An aspartate on a helix of the target sat in the middle of this binding site, facing a lysine, an arginine and an isoleucine from a nanobody. Around it lay a mostly helical surface mixing acidic side chains with aromatic and aliphatic ones. The target was the photosystem I assembly protein Ycf3 from Paramecium, or possibly one domain of it.

Target sequence: MKNSVIANALNTINQFEFELEYYDSANQINPEIADYYYVKADNLENMNRFEEALEYYDSAIQKNPEKADYFIGKGICKTKILSQYFIPIKKF

Starting nanobody: QVQLVESGGGLVQAEGSLRLSCLVSGDISDDSKMGWYRQAPGKQREFVARIIHHGLIIYADSVRGRFTISKDNSKKTLYLQMGSLQPEDTAVYYCRLYDLVIYWGQGTQVTVSS

Backbone model:
């Protein structure tokens, strides 16, 4: 029965990857729609691919620098990156 | 486990309005993300609206200004208020929740007649 938990996690990652391919196609047709870059960033972040997500947050900001939501999303993603690198270390 | 039940679909005339509801049952975290998707016949399921980080909202361009997503945490219900409906909005509408894994509802049919 632990296999069902693993299968659900793999299925979730596969769905986010499929959505990325869909949004890539939509971006090629409509490259000026900032929200497509933002939703790709969110999908990558959900898959723990934080550095890739930052690139797409930056793309969203480039396309529409007036939307504060993109900067907030980027900031949250950066804190998740830092949390991966700053695991507490016991004092000596 | 988590279950999602959509309701509120139906037949409506063009320019009409509908409100969809998605009732969430089960235990979900405060970090869960929710959204609405739709699938028209012969097409891929597509993004309609999402609520993400701290209540940030994203709409697909095709529905921006006509649809409003909202959530009532006390009722564990996600809403989609659909206005100025057009025949192109005809689809099965799905509620999606992401909380460690993706959950889908069964969908509710929306049919917009001209």
């Amino acid at each position: 029965m632990k296999n069902s938990v693993i299968a659900n996690a793999l299925n979730t990652i596969n769905q986010f990857e499929f959505e990325l391919e869909y949004y890539d196609s939509a971006n090629q047709i409509n490259p000026e729609i900032a929200d497509y870059y933002y939703v790709k960033a969110d999908n990558l972040e959900n898959m723990n691919r934080f550095e890739e997500a930052l690139e797409y947050y930056d793309s969203a900001i480039q396309k529409n620098p007036e939307k504060a939501d993109y900067f907030i999303g980027k900031g949250i993603c950066k804190t998740k990156i830092l949390s991966q690198y700053f695991i507490p270390i016991k004092k000596f | 486990q988590v279950q999602l039940v959509e309701s509120g679909g139906g037949l409506v005339q063009a320019e009409g309005s509908l409100r969809l509801s998605c009732l969430v049952s089960g235990d979900i975290s405060d970090d869960s993300k929710m959204g609405w998707y739709r699938q028209a016949p012969g097409k891929q399921r597509e993004f309609v609206a999402r609520i993400i980080h701290h209540g940030l909202i994203i709409y697909a361009d095709s529905v921006r200004g006509r649809f409003t997503i909202s959530k009532d945490n006390s009722k564990k219900t996600l809403y989609l208020q659909m206005g100025s409906l057009q025949p192109e909005d005809t689809a099965v509408y799905y509620c999606r929740l992401y909380d460690l894994v993706i959950y889908w509802g069964q969908g509710t049919q929306v049919t917009v007649s001209s």

Every structure here was predicted, and every verdict on binding was computed from those models rather than measured. Residues are numbered sequentially along each chain, without an antibody numbering scheme. At each step, a script made two swaps in the running best, which was initially the starting nanobody.

The first step paired p.Leu56Trp with p.Ile102Thr. The binder's Leu56, in CDR2, rested against the target's Asp69 and Ile72. Its Ile102, in CDR3, lay against the target's Thr12, Gln15 and Phe16, with a backbone hydrogen bond to Thr12. If both swaps were made, the prediction went, the binder would bind far worse. No reliable pose emerged. Tryptophan may have been too bulky, or threonine too small and polar beside Phe16.

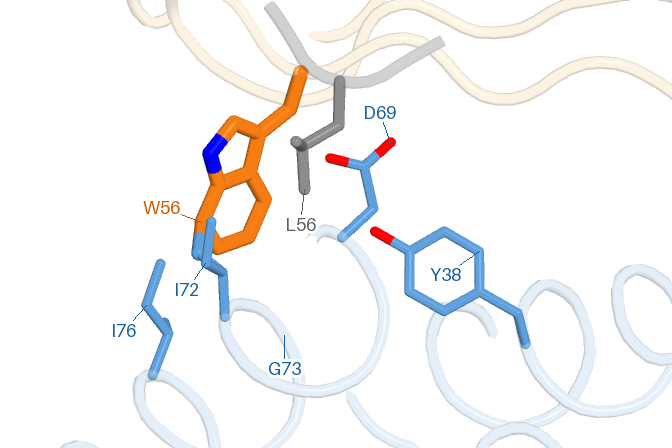
The p.Leu56Trp swap near the target's Tyr38, Asp69 and Ile72, with the old side chain gray, the new one orange and target residues blue. Only one of the repeated predictions is pictured each time, with dashes for its possible hydrogen bonds; some don't hold up in repeat predictions, and the text doesn't count them.

Next came p.Ile52Leu and p.Tyr59Asp, both in CDR2. Ile52 leaned on the target's Tyr38 and Asp42, the central aspartate, while Tyr59 only grazed its Asp35. Under this variant, the predicted interaction was disfavored, and the complex could not be modelled with confidence. Leucine branches differently from isoleucine and may have fitted less snugly, while an aspartate near Asp35 risked repulsion.

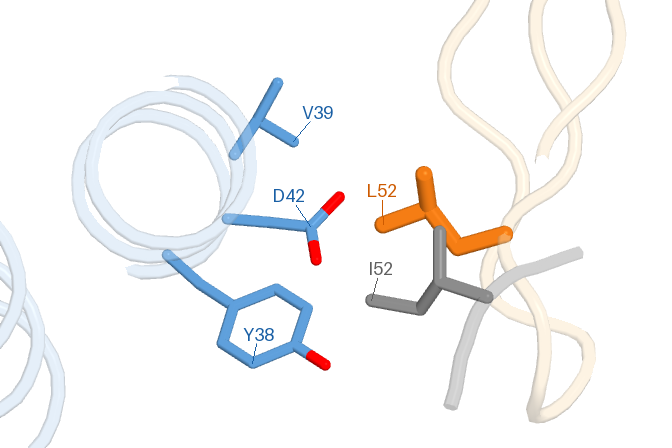
The p.Ile52Leu swap beside the target's Tyr38, Val39 and Asp42.

The swaps p.Arg50Tyr and p.Tyr98Thr followed. Arg50, in CDR2, formed a salt bridge with the target's Asp42, hydrogen-bonded to Asn43 and touched Val39. Tyr98, in CDR3, nestled among the target's Thr12, Phe16 and Asn46 and hydrogen-bonded to the Asn46 backbone. Relative to the running best, the pair seemed to disfavor complex formation in the model. The pose was uncertain, but losing either the positive charge or the long aromatic side chain could account for the decline.

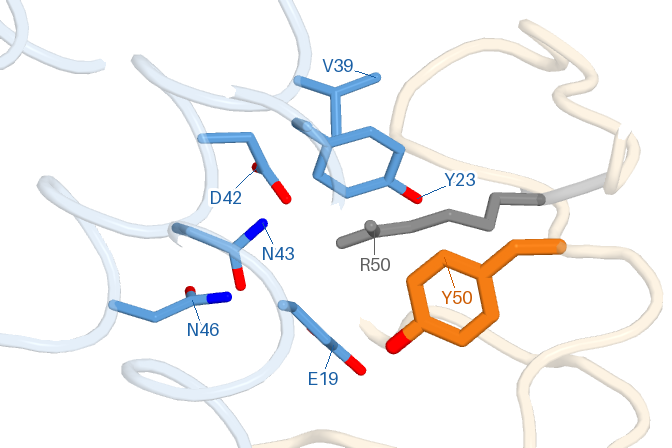
The p.Arg50Tyr swap among the target's Val39, Asp42 and Asn43.

Another step combined p.Ile52Leu with p.Ile102Val, changing the isoleucines that met the target's Tyr38 and Asp42 and its Thr12, Gln15 and Phe16, respectively. The computed verdict: binding deteriorated versus the running best, with no dependable pose. Both swaps kept a hydrophobic side chain, so shape or reach probably mattered at one or both positions.

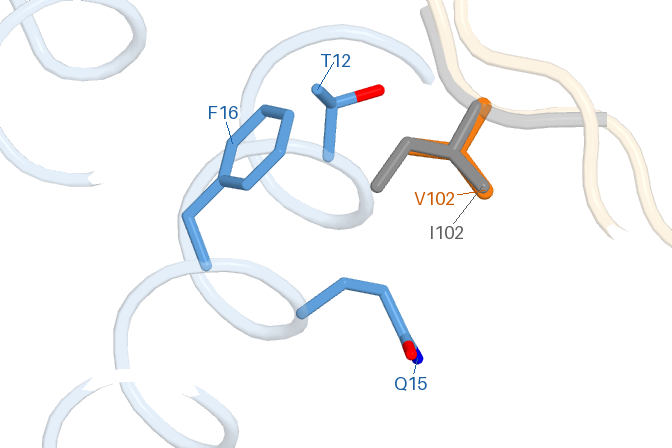
The p.Ile102Val swap beside the target's Thr12, Gln15 and Phe16.

Then p.Arg50Ile arrived with p.His53Asp. Arg50 held the salt bridge to the target's Asp42, and His53, also in CDR2, hydrogen-bonded to the target's Glu45 and touched its Ile76. This variant was predicted to bind far worse, and its placement was unresolved. Removing a positive charge while adding a negative one plausibly clashed with such an acidic patch.

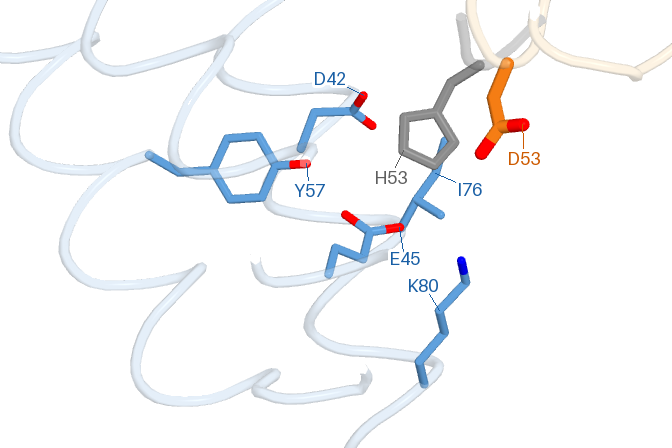
The p.His53Asp swap, overlaid on the earlier design's pose, near the target's Asp42, Glu45 and Ile76.

In CDR3, p.Arg96Lys was tried with p.Tyr98Glu. Arg96 formed a salt bridge with the target's Glu19, and Tyr98 covered its Thr12, Phe16 and Asn46. If these swaps were made, binding was expected to be much weaker. No trustworthy complex appeared. Lysine kept the charge but lacked arginine's broad hydrogen-bonding tip, and glutamate offered no ring to lay against Phe16.

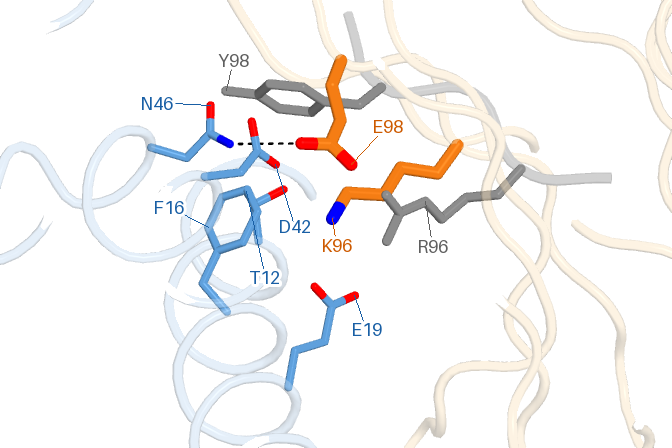
The p.Tyr98Glu and p.Arg96Lys swaps near the target's Thr12, Phe16, Glu19 and Asn46.

The same loop then received p.Tyr98Asn and p.Leu100Glu. Tyr98 sat against the target's Thr12, Phe16 and Asn46, whereas Leu100 only brushed Thr12. Under these swaps, the modelled interaction was disfavored and the docking was unclear. Asparagine could still make hydrogen bonds but probably could not replace the ring's surface, and the added acid may have contributed.

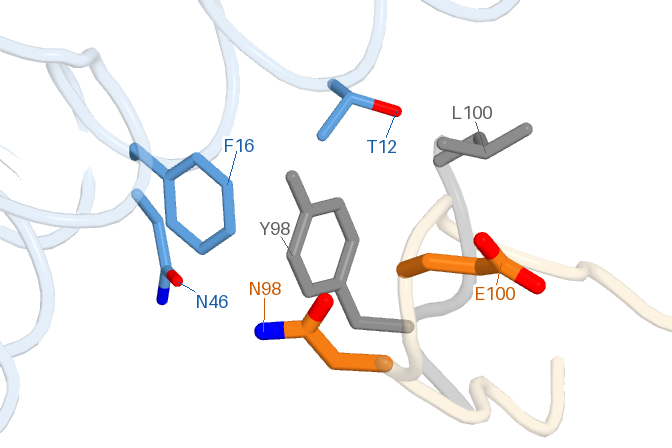
The p.Tyr98Asn and p.Leu100Glu swaps near the target's Thr12, Phe16 and Asn46.

The next pair was p.Lys33Asn and p.Ile52Lys. Lys33, in CDR1, made a salt bridge to the target's Asp42 and a hydrogen bond to its Asn46, while Ile52 lay against Tyr38 and Asp42. Relative to the running best, these appeared to disfavor the predicted complex, leaving no credible pose. The net charge was unchanged, which suggested that the position of the charge, or the isoleucine's packing, mattered.

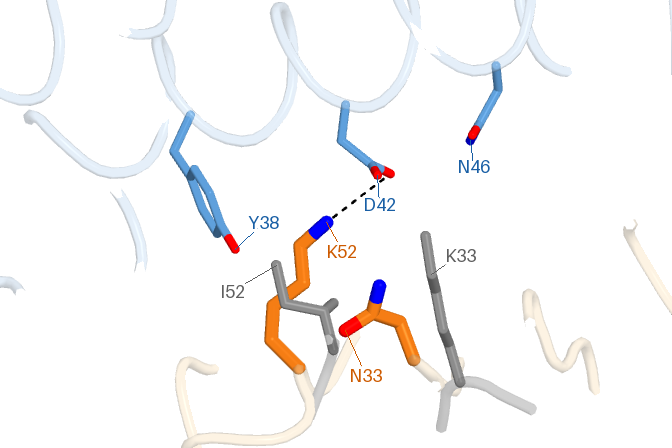
The p.Ile52Lys and p.Lys33Asn swaps around the target's Tyr38, Asp42 and Asn46.

Histidines entered CDR2 through p.Ile52His and p.Leu56His. Ile52 had touched the target's Tyr38 and Asp42, and Leu56 its Asp69 and Ile72. The forecast: binding deteriorated sharply versus the running best. The model could not place the nanobody reliably. A flat, rigid ring may have fitted poorly in either space.

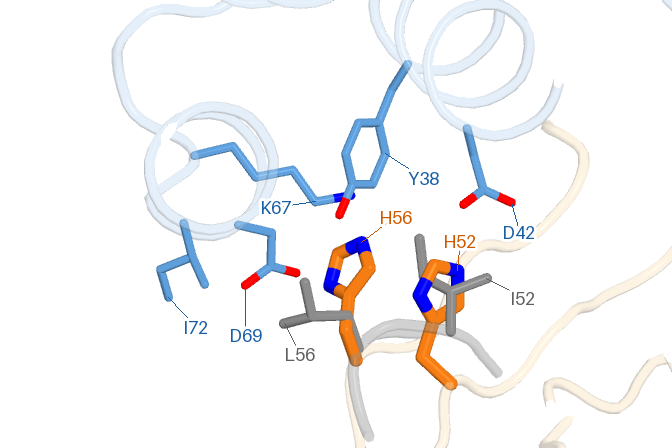
The p.Leu56His and p.Ile52His swaps, overlaid on the earlier design's pose, near the target's Tyr38, Asp42, Asp69 and Ile72.

After that came p.Ile58Met and p.Val101Leu. Ile58, in CDR2, pressed against the target's Asp35 and Tyr38, and Val101, in CDR3, against its Asn8. The variant bound far worse in the prediction, with no convincing pose. Both swaps removed a branch next to the backbone, which may have loosened the local shape, though that was a tentative explanation for so large a drop.

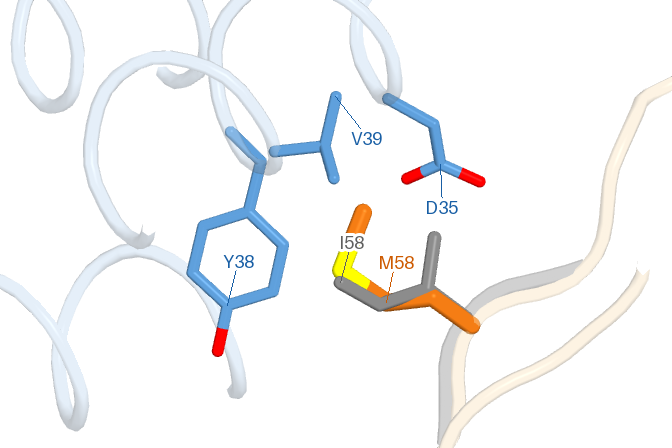
The p.Ile58Met swap, overlaid on the earlier design's pose, beside the target's Asp35, Tyr38 and Val39.

The script then made p.His54Phe and p.Leu100Gly. His54, in CDR2, only skimmed the target's Ile76, as Leu100 did its Thr12. If both were made, the binder was predicted to bind better, and this design became the running best. Phe54 now rested on Ile76, while Gly100 stayed marginal. A nonpolar ring suited that hydrophobic partner, but glycine might also have eased the turn of CDR3, so neither swap could take sole credit.

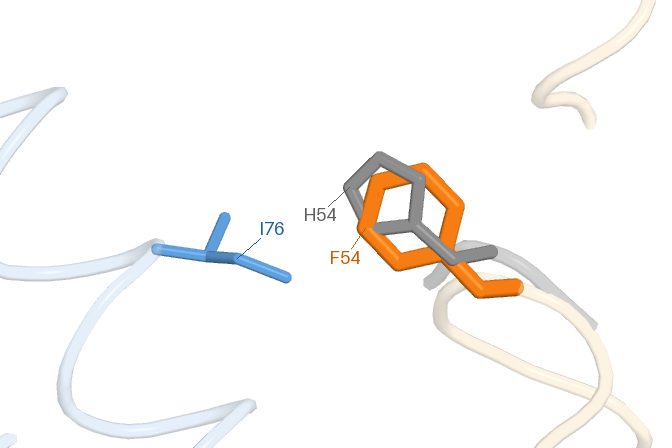
The p.His54Phe swap beside the target's Ile76.

With Phe54 and Gly100 carried forward, the next step introduced p.Arg96Asp and p.Tyr98Asp. Arg96 had paired with the target's Glu19, and Tyr98 with its Thr12, Phe16 and Asn46. Under this variant, the computed interaction was strongly disfavored, and no pose could be trusted. Reversing the charge opposite Glu19 probably turned attraction into repulsion, and the aromatic packing went too.

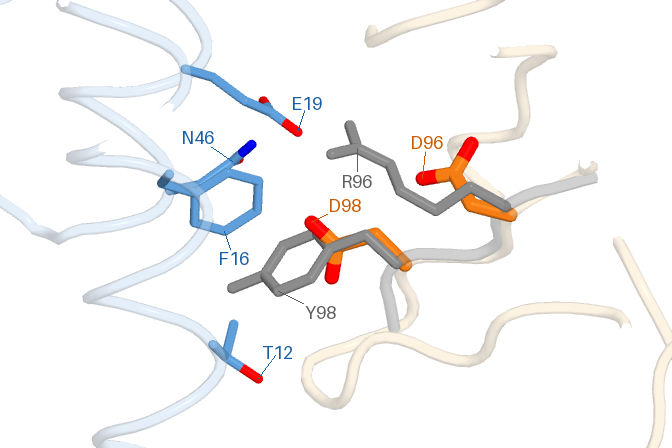
The p.Tyr98Asp and p.Arg96Asp swaps, overlaid on the earlier design's pose, near the target's Thr12, Phe16, Glu19 and Asn46.

Next, p.His53Leu joined p.Ile102Val. His53 hydrogen-bonded to the target's Glu45 and touched its Ile76, while Ile102 lay across its Thr12, Gln15 and Phe16. Relative to the running best, the pair seemed to weigh heavily against complex formation in the model. The binding mode was uncertain. Leucine could not supply histidine's hydrogen bond, and valine may have fallen short of isoleucine's reach.

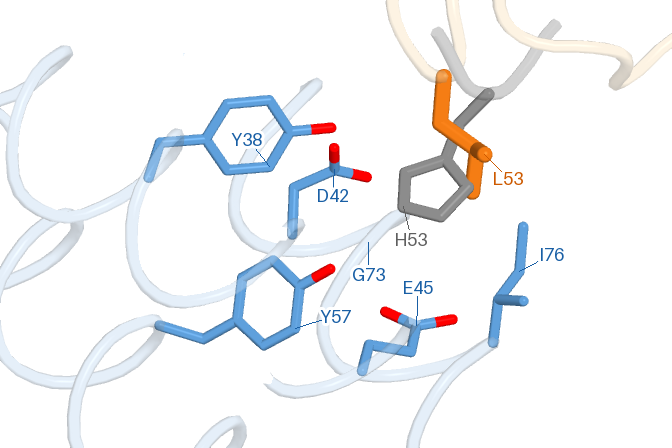
The p.His53Leu swap among the target's Tyr38, Asp42, Glu45, Tyr57 and Ile76.

The following step tried p.Ile58Thr and p.Gly100Ile. In the running best, Ile58 met the target's Asp35, Tyr38 and Val39, and Gly100 hardly reached its Thr12. The predicted result: binding deteriorated greatly. Thr58 kept Asp35 and Val39 but lost Tyr38, and Ile100 remained peripheral. Elsewhere, the binder's Arg50, Phe54 and Asp61 stopped packing against the target's Val39, Ile76 and Ile33, respectively. A smaller side chain at 58, or a stiffer CDR3, may have unsettled the wider fit.

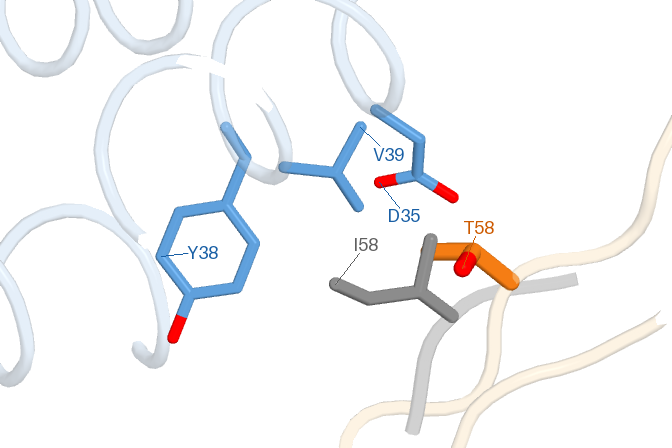
The p.Ile58Thr swap beside the target's Asp35, Tyr38 and Val39.

Then came p.Leu56Ser and p.Val101Ile. Leu56 by now lay against the target's Tyr38 and Asp69, and Val101 against its Asn8. This variant was predicted to bind better and became the running best. Ser56 stayed against Tyr38 and Asp69 and hydrogen-bonded to both, while Ile101 kept the Asn8 contact. The binder's Arg50 also gained a salt bridge to the target's Glu19, and Phe54 reached its Ile72. A small hydroxyl plausibly suited the polar spot at 56 better than leucine or the rings tried earlier, although the swap at 101 may have helped as well.

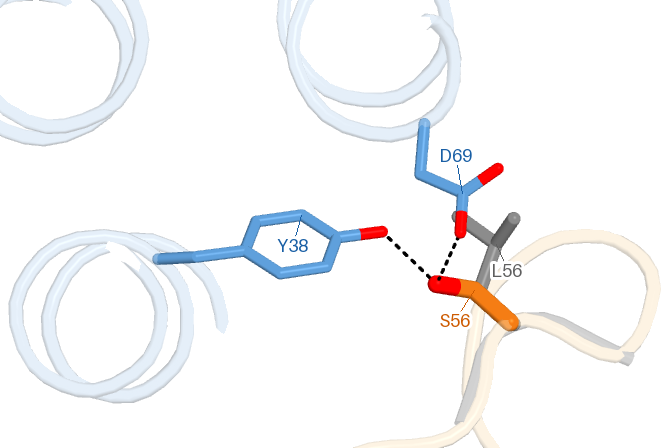
The p.Leu56Ser swap beside the target's Tyr38 and Asp69.

On that background, now including Ser56 and Ile101, p.Ile58Ser was paired with p.Arg96Tyr. Ile58 covered the target's Asp35, Tyr38 and Val39, and Arg96 bridged to its Glu19. If these swaps were made, the binder was expected to bind far worse. No well-defined complex resulted. Serine probably left a gap, and tyrosine had no positive charge to offer Glu19.

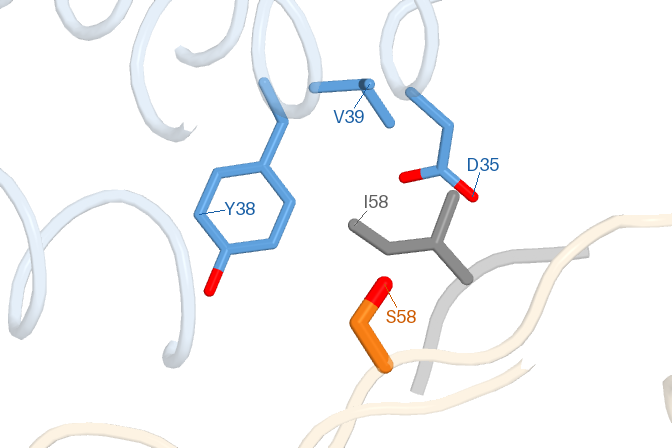
The p.Ile58Ser swap near the target's Asp35, Tyr38 and Val39.

Another CDR3 step used p.Arg96Gly and p.Tyr98Arg, replacing the partner of the target's Glu19 and the ring against its Thr12, Phe16 and Asn46. Under this variant, the predicted interaction was heavily disfavored, and the pose was doubtful. The loop still held an arginine, but apparently it could not make up for the original salt bridge and the tyrosine together.

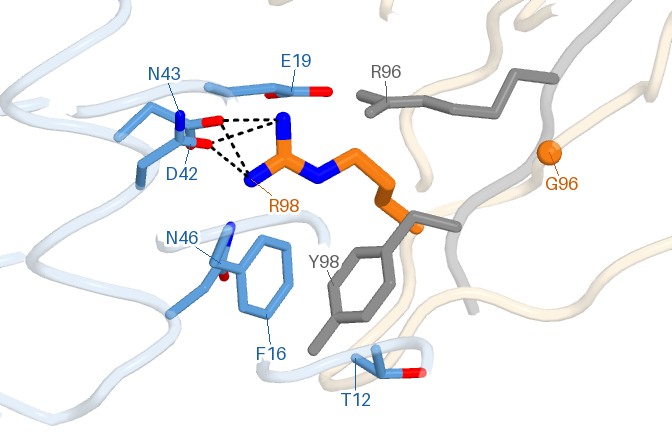
The p.Tyr98Arg and p.Arg96Gly swaps near the target's Phe16, Glu19, Asp42 and Asn46.

The script also tried p.Ser29Phe and p.Ile57Lys. Ser29, in CDR1, had no consistent contact with the target, and Ile57, in CDR2, only grazed the target's Lys67. Relative to the running best, the pair seemed to favor complex formation in the model, and it was kept. Neither new residue touched the target any more than before. However, the binder's Lys33 gained a salt bridge to the target's Glu45, and His53 gained a hydrogen bond and packing with its Tyr38. Meanwhile Phe54 lost the target's Ile72, and the binder's Trp104 lost its hydrogen bond to Gln15. Direct contacts at the swapped positions did not explain the gain, which may have come from shifts in the loops.

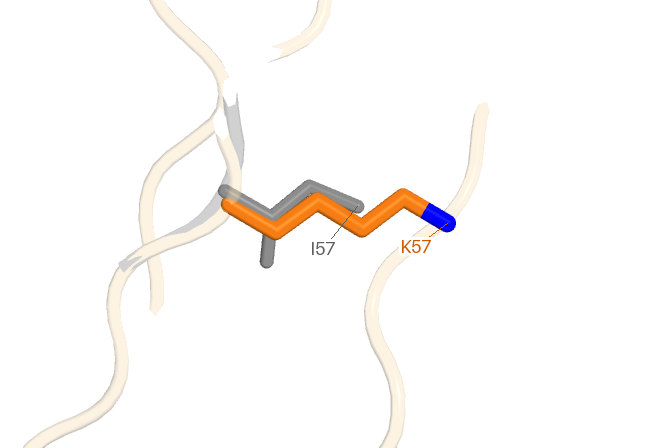
The p.Ile57Lys swap, with no target residue close enough to be drawn.

That design was the overall best, carrying p.Ser29Phe, p.His54Phe, p.Leu56Ser, p.Ile57Lys, p.Leu100Gly and p.Val101Ile. It was predicted to bind far better than the starting nanobody, and its interface was modelled with confidence.

Final nanobody: QVQLVESGGGLVQAEGSLRLSCLVSGDIFDDSKMGWYRQAPGKQREFVARIIHFGSKIYADSVRGRFTISKDNSKKTLYLQMGSLQPEDTAVYYCRLYDGIIYWGQGTQVTVSS

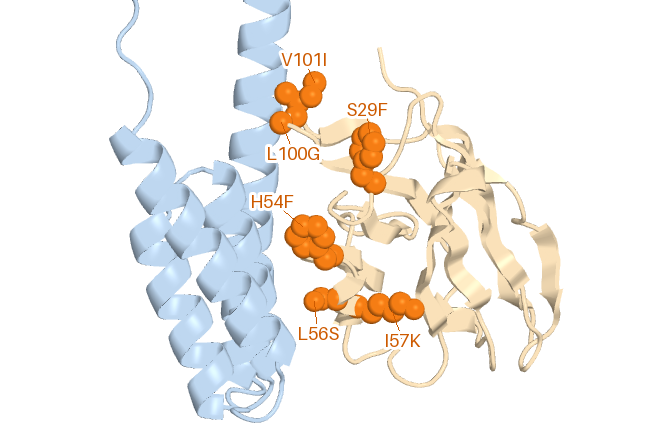
The whole final complex, with the target pale blue, the binder pale orange and side chains that differ from the start shown as orange spheres.

Since swaps always came in pairs, the lessons for single positions remained inferences. The predictions favored positive charges placed precisely against the target's acids: Lys33 against Asp42 and Glu45, Arg50 against Glu19 and Asp42, and Arg96 against Glu19. The binder's His53 added hydrogen bonds to the target's Tyr38, Asp42 and Tyr57. In the framework, which was never varied, Arg64 paired with the target's Asp35, and Phe47 lay against its Tyr22, Tyr23 and Tyr36.

For packing, the models favored keeping Ile52 and Ile58 against the target's Tyr38, and Tyr98 and Ile102 against its Thr12 and Phe16. The predicted gains came with changes around that core, including a nonpolar ring at binder position 54 for the target's Ile76, a small hydroxyl at 56 for its Tyr38 and Asp69, glycine at 100 and isoleucine at 101. The predictions argued against acids facing the target's acids, rings at 56, removing the tyrosine at 98, and assuming that a similar side chain could stand in for a well-seated isoleucine.